The starting design was a 78-residue helical minibinder directed at an anti-sigma factor antagonist from Acidimicrobiia.

Target sequence: MTQPEDLLTIETSDHGLRAVGEIDAHTAPTLAAAIDAAAPTVRLDLSGVEFVDSSGLRVLIDAHQRLQEAGGSLTLATPSAAVRRLLEISGVDDYLVVEA

Starting design: SSEYAEEFEQFLKGVVKGVIEKRGSPNFPEFKRLALEAVREKYEYLVSDPGFRELDPEDRYEFKEGFDVAEILIEYLN

In silico complex, binder last:
């Protein structure tokens, strides 16, 4: 069952998960649940994500640690320029795994 | 703008890296507390600067979010 239609949608493919919409305090639980369901090795495509705030990044940070503890991984793919900038300013891009 | 981004980005990267590297040390709780204080004090310094106040709202938001994310990561680490 999809989350509220105008906030965040998670698509599943052969290449992992793709998030479309916004990641914030309201939608963060939907993202967390999708990552947990796809564990332990998760590739998350962020190309459809227009907005992420600190609450959204908290989910990614927590998921990164949880998956590593389970022997898996979380890899972020194709973050938008805005999302990349937030990761860079915060220094979190050295902590999370972002595809080249 | 770019002059503020470079200064504060390097500050945040340094603090975050330091906290990550200190995990598991005997003094980690104290180091973590001091790191959080440093991040908060640095943000207060930034917002008090006239040059920062003249930035577009979108630029100011990016800085605020960057500091918030760094703080969240530091608080989360054990």
């Amino acid at each position: 069952m999809t989350q509220p239609e105008d906030l965040l949608t998670i698509e599943t493919s052969d290449h992992g998960l793709r998030a479309v919409g916004e990641i914030d305090a309201h939608t963060a639980p939907t993202l967390a649940a999708a990552i947990d369901a796809a564990a332990p090795t998760v590739r998350l495509d962020l190309s459809g994500v227009e907005f992420v705030d600190s609450s959204g990044l908290r989910v990614l940070i927590d998921a990164h640690q949880r998956l590593q503890e389970a022997g898996g991984s979380l890899t972020l793919a194709t973050p938008s320029a805005a999302v990349r900038r937030l990761l860079e300013i915060s220094g979190v891009d050295d902590y999370l795994v972002v595809e080249a | 703008s770019s002059e503020y981004a470079e200064e504060f980005e390097q500050f945040l990267k340094g603090v975050v890296k330091g906290v990550i590297e200190k995990r598991g040390s005997p003094n980690f709780p104290e180091f973590k507390r001091l790191a959080l204080e440093a991040v908060r004090e640095k943000y207060e310094y930034l917002v008090s600067d006239p040059g920062f106040r003249e930035l577009d709202p979108e630029d100011r938001y990016e800085f605020k979010e960057g500091f918030d994310v760094a703080e969240i990561l530091i608080e989360y680490l054990n």

The binder met the target with its first and fourth helices. On helix 1, Glu9 and Lys13 formed salt bridges with the target's Arg85 and Asp93, while Leu12 and Ile20 rested on the target's Ile89 and Tyr95, respectively. Helix 4 laid Val69, Ile72 and Leu73 across a largely nonpolar surface that included the target's Leu57, Ile61 and Val92, with the binder's Tyr61 and Tyr76 at either end.

All structures and effects on binding described here were computed, not measured. Each variant was built on, and compared with, the best design so far, called the incumbent.

## L12F + L73N

L12F + L73N was predicted to weaken binding. The binder's Leu12 had lain against the target's Ile89 and Ser90, and its Leu73 against the target's Ile61, Val92 and Tyr95. The variant could not be placed reliably, so its contacts are unknown. A polar asparagine probably suited that greasy patch poorly, though the bulkier phenylalanine may also have interfered.

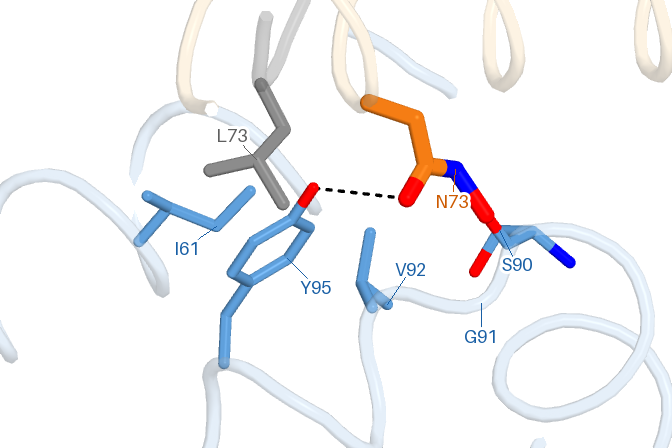
L73N near the target's Ile61, Ser90, Gly91, Val92 and Tyr95, with the old side chain gray, the new one orange and target residues blue. Here and below, any dashes link polar atoms that lie close in one sampled model; the text follows the consensus of the predictions, so the two can differ.

## E9Y + L12M

Computed binding was essentially unchanged by E9Y + L12M, and the starting design stayed. The binder's Tyr9 still touched the target's Ile89, but gave up both the salt bridge to Arg85 and an unfavorable approach to Glu88. The binder's Met12 only grazed the target's Ser90. The whole binder moved, loosening helix 4 from the target's Ser54 and Leu57 while pairing its own Arg23 with the target's Asp62. Gains and losses may have canceled.

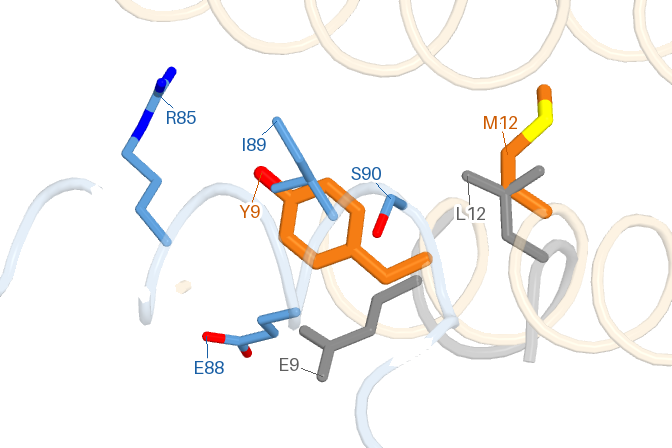
E9Y + L12M with the target's Arg85, Glu88, Ile89 and Ser90.

## E9D + I20V

The variant carrying E9D + I20V was predicted to bind more weakly, and its placement was uncertain. Each substitution shortened a binder side chain while keeping its character. Asp9 may have fallen short of the target's Arg85 and Ile89, or Val20 of the target's Tyr95, but the two effects could not be separated.

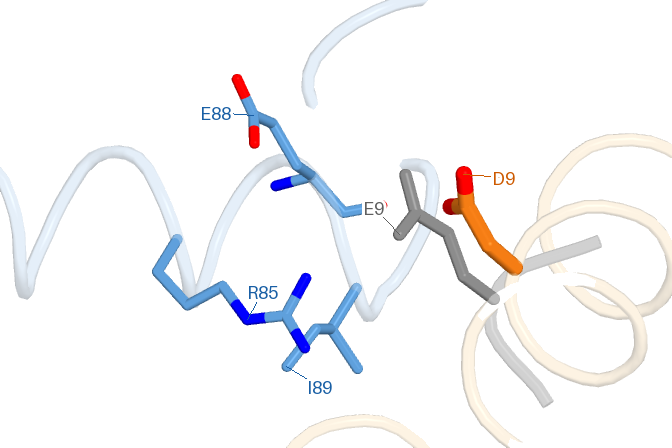
E9D beside the target's Arg85, Glu88 and Ile89.

## E62M

E62M was predicted to boost binding greatly, and the variant became the incumbent. The binder's Glu62 had made only glancing contact with the target's Arg85, Leu86 and Ile89, whereas Met62 settled against Arg85 and Leu86. The binder's Lys13 also gained a hydrogen bond to the backbone of the target's Glu88. A flexible, nonpolar side chain probably covered the leucine and the arginine's hydrocarbon stem better than a carboxylate, which is costly to remove from water.

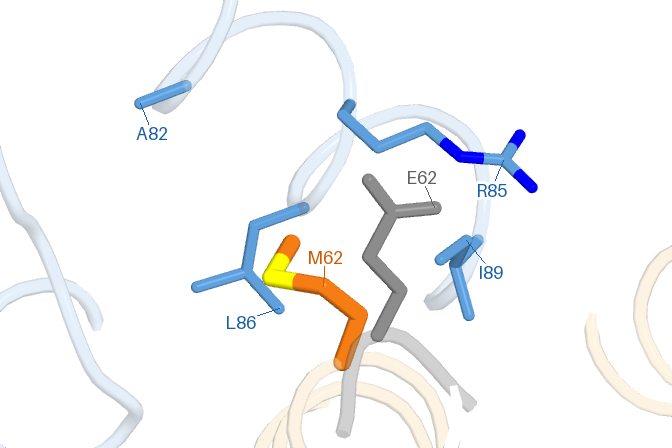
E62M among the target's Ala82, Arg85, Leu86 and Ile89.

## D68E + V69I

D68E + V69I left computed binding about where it was and was not kept. The binder's longer Glu68 hydrogen-bonded to the target's Ser54, which Asp68 had scarcely reached. Its Ile69 touched the same target residues as the valine had: Ser54, Leu57, Leu86, Ser90 and Val92. An exposed hydrogen bond competes with water, which may explain why the new one brought no evident gain.

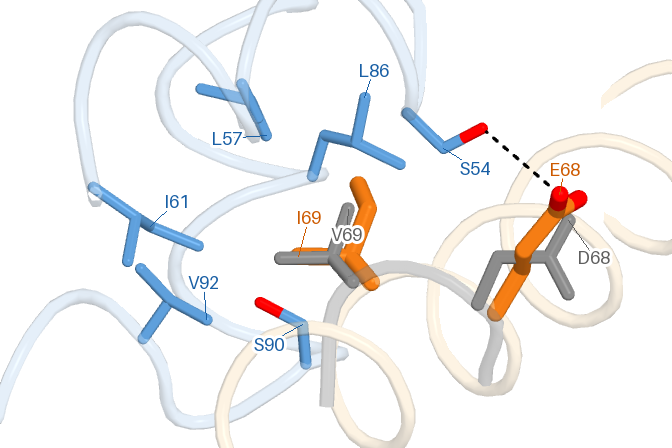
D68E + V69I with the target's Ser54, Leu57, Ile61, Leu86, Ser90 and Val92.

## A70N + L73F

Computed binding went down with A70N + L73F. The binder's Asn70 added a hydrogen bond to the backbone of the target's Ser90, and its Phe73 retained leucine's partners on the target, Ile61, Val92 and Tyr95. Elsewhere, the binder's Leu12 and Tyr61 parted from the target's Ile89 and Phe51, respectively. Either larger side chain could have disturbed the fit across the interface.

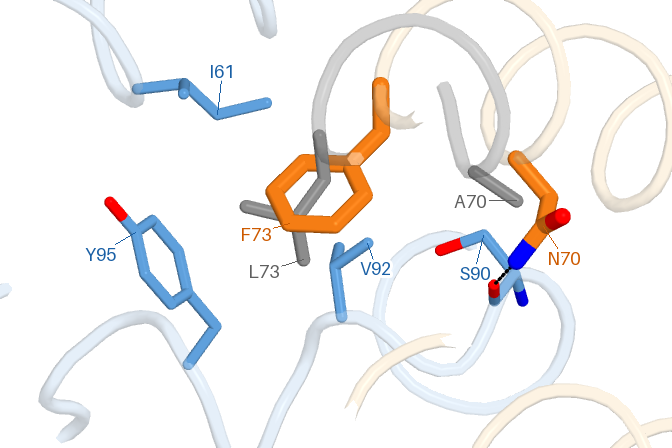
A70N + L73F with the target's Ile61, Ser90, Val92 and Tyr95.

## E9L + L77H

E9L + L77H was predicted to destabilize the complex severely, and no dependable arrangement emerged. Leucine could not reproduce the salt bridge from the binder's Glu9 to the target's Arg85, and histidine put a polar ring where the binder's Leu77 had met the target's Tyr95. Since E9Y + L12M had shed that bridge without a net penalty, its loss alone was an incomplete explanation.

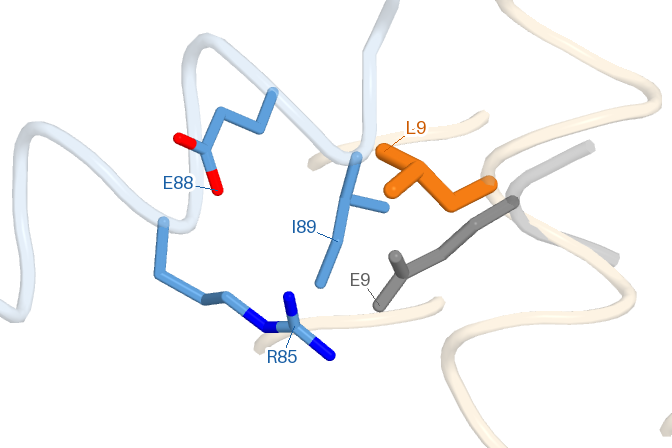
E9L near the target's Arg85, Glu88 and Ile89.

## I72T

On its own, I72T was predicted to diminish binding sharply. The binder's Ile72 had spanned the target's Ser54 and Arg58, but Thr72 reached only Ser54. The binder also repositioned, pulling its Leu12 off the target's Ile89 and its Tyr61 off the target's Phe51. Threonine is branched like isoleucine but smaller and polar, so nonpolar reach toward the arginine's stem probably helped hold helix 4 in place.

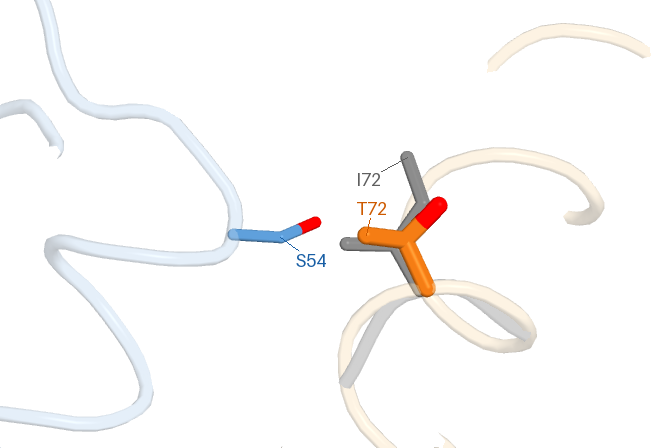
I72T by the target's Ser54, with the old binder superimposed on the new pose.

## Y61L + L73M

With Y61L + L73M, computed binding fell steeply. The binder's Tyr61 had leaned on the target's Phe51, while Leu61 found no lasting partner. Its Met73 preserved the contacts with the target's Ile61, Val92 and Tyr95, though its Leu12 lost the target's Ile89. The missing aromatic contact was the most visible cause, but methionine may also have fitted less well.

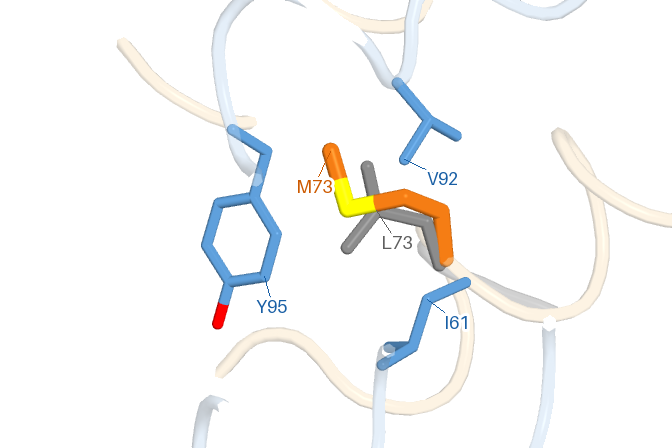
L73M against the target's Ile61, Val92 and Tyr95.

## K13A

K13A made no appreciable difference to predicted binding, so the incumbent stood. The binder's Lys13 had offered a salt bridge to the target's Asp93 and a hydrogen bond to the backbone of Glu88, whereas Ala13 merely brushed the target's Gly91. These polar links apparently gave little net benefit, as is common for a flexible lysine near solvent.

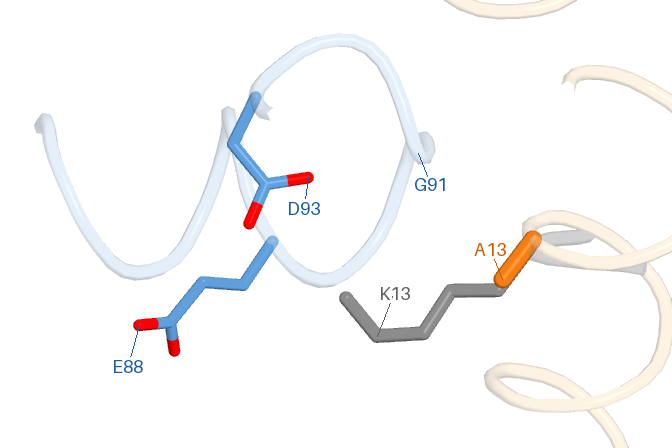
K13A with the target's Glu88, Gly91 and Asp93.

## V16T + V69A

V16T + V69A was predicted to strengthen binding, and both substitutions joined E62M in the incumbent. The binder's Val16 had hardly engaged the target's Ser90 and Gly91. Thr16 lay against Gly91 and hydrogen-bonded to the backbone of Ser90. The binder's Ala69 kept only the target's Ser54, relinquishing Leu57, Leu86, Ser90 and Val92. The threonine hydroxyl plausibly satisfied an available backbone group, perhaps outweighing the lost packing, but neither substitution was tested alone.

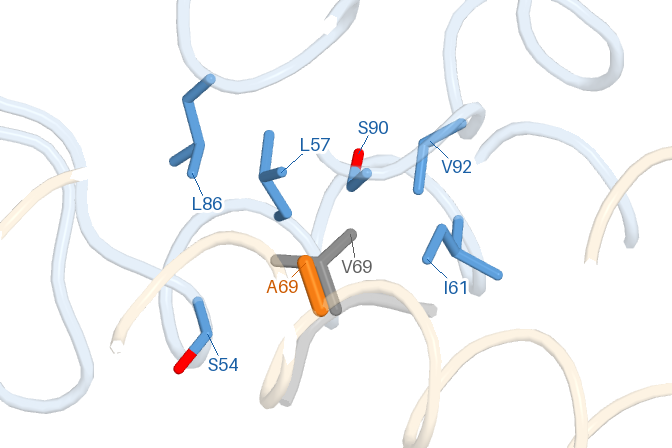
V69A facing the target's Ser54, Leu57, Ile61, Leu86, Ser90 and Val92.

## A70E

A70E was predicted to weaken binding substantially. The binder's Ala70 had sat against the target's Ser90, a contact that Glu70 nearly lost. The site probably had little room for a long side chain and little to compensate for a buried charge. A preference for a small residue would also fit the earlier variant containing A70N.

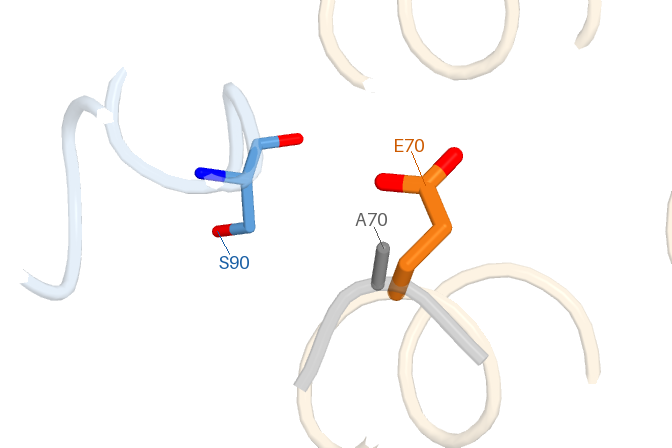
A70E next to the target's Ser90.

## M62A + Y76L

Predicted binding held roughly level with M62A + Y76L, and the pair was dropped. The binder's Ala62 lost methionine's packing with the target's Ala82, Arg85 and Leu86. Its Leu76 stayed on the target's Ile61 and gave up tyrosine's hydrogen bond to Asp62, while its backbone bonded to the target's Gln65. A gain at one position may have masked a loss at the other. Alternatively, much of the benefit of E62M may have come from removing the glutamate.

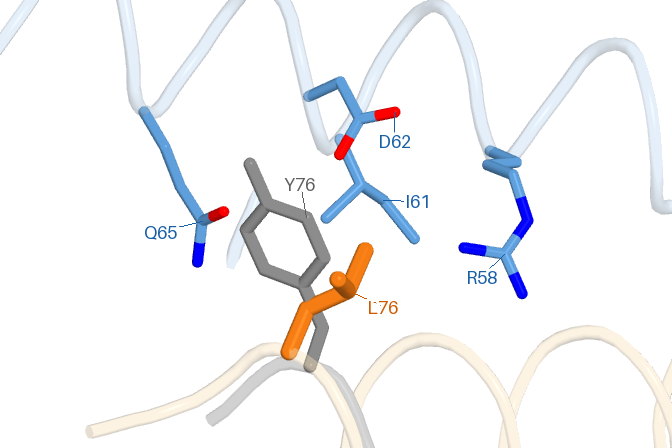
Y76L with the target's Arg58, Ile61, Asp62 and Gln65.

## K17A + L77I

K17A + L77I was predicted to diminish binding. Alanine removed the faint contact between the binder's Lys17 and the target's Asp94. The binder's Ile77 only skimmed the target's Tyr95, where leucine had sat firmly, and its Thr16 and Ala70 slipped from the target's Gly91 and Ser90. Isoleucine branches nearer the backbone and may have reached the ring less well, although K17A could have contributed.

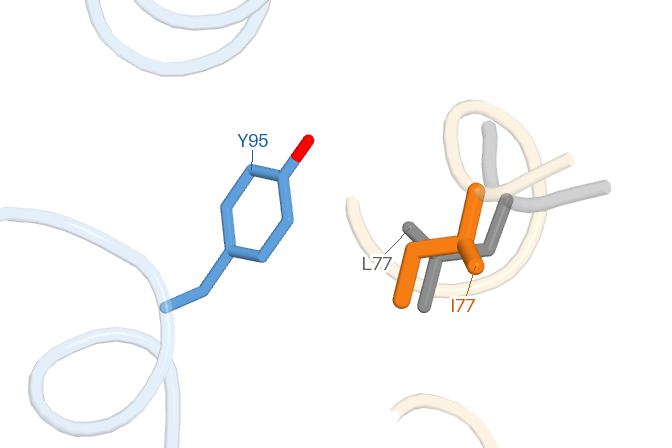
L77I beside the target's Tyr95.

## K64Y + Y76A

Computed binding went up with K64Y + Y76A, and this variant became the incumbent. Neither lysine nor tyrosine at binder position 64 made persistent contact with the target. The binder's Ala76 surrendered tyrosine's side-chain contacts with the target's Ile61, Asp62 and Gln65, making a backbone hydrogen bond to Gln65 instead. The binder's Glu65 came to rest against the target's Asp53, despite their matching charges. Removing the ring may have let the helix end settle, but the contacts did not clearly explain the gain or assign it to either substitution.

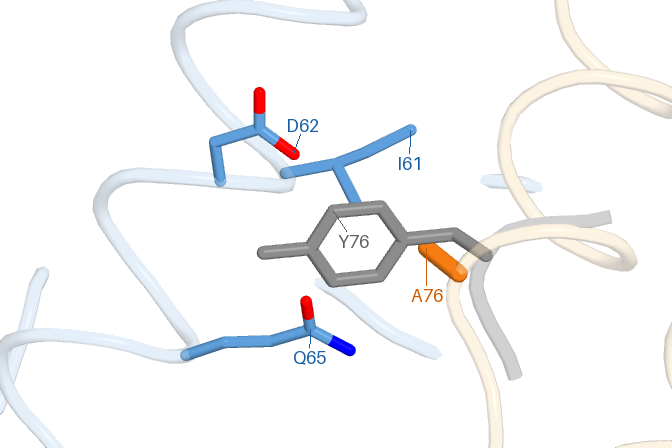
Y76A near the target's Ile61, Asp62 and Gln65.

## K13A + G18K

K13A + G18K was predicted to bind about as tightly as the incumbent and was not adopted. The binder's Lys13 had rested on the target's Glu88, while Ala13 lightly touched Glu88, Ile89 and Gly91. Binder position 18 stayed clear of the target as either glycine or lysine. This agreed with the earlier indication that Lys13 was dispensable.

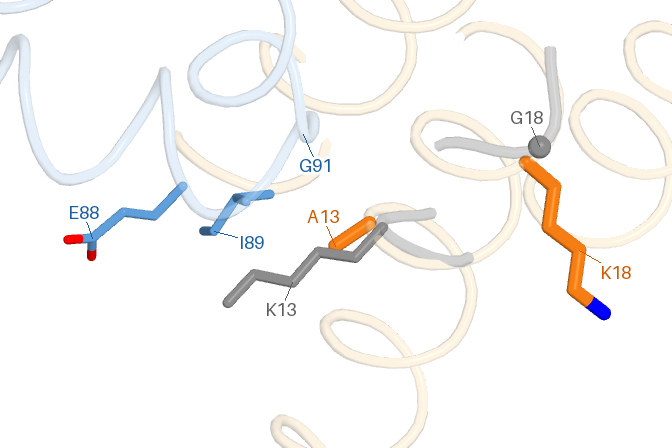
K13A + G18K with the target's Glu88, Ile89 and Gly91.

## The final design and what the target favors

The best design carried V16T + E62M + K64Y + V69A + Y76A. It was predicted to bind far more tightly than the starting design, with a confidently modelled interface.

Final design: SSEYAEEFEQFLKGVTKGVIEKRGSPNFPEFKRLALEAVREKYEYLVSDPGFRELDPEDRYMFYEGFDAAEILIEALN

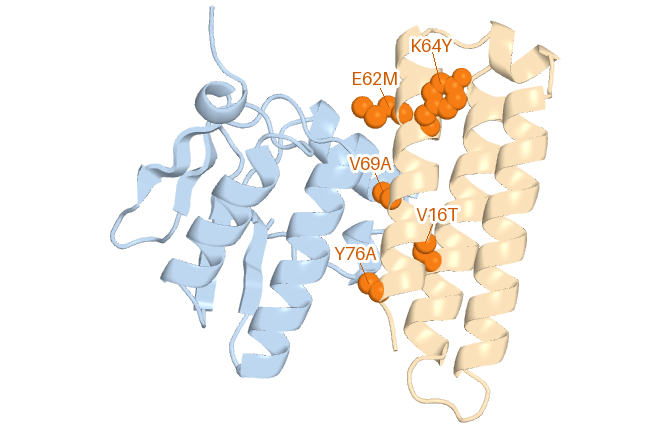
The whole final complex, with the target pale blue, the binder pale orange and side chains that differ from the start as orange spheres.

The predictions favored nonpolar contacts along binder helix 4. The clearest evidence was for isoleucine at 72, against the target's Ser54 and Arg58, and for methionine over glutamate at 62, against the target's Ala82, Arg85 and Leu86. Paired substitutions gave weaker support for keeping the binder's aromatic Tyr61 on the target's Phe51, its Leu73 on the target's Ile61, Val92 and Tyr95, and its Leu77 on that same tyrosine.

Small side chains suited binder position 70, and alanines at 69 and 76 each came in an improving pair. On helix 1, the favored design placed Thr16 by the target's Ser90 and Gly91, and retained Glu9, Leu12 and Ile20 facing the target's Arg85, Ile89 and Tyr95, respectively. The binder's Lys13 was optional. The predictions argued against glutamate at binder positions 62 and 70, against a small polar residue at 72, and against adding hydrogen bonds at the expense of existing packing.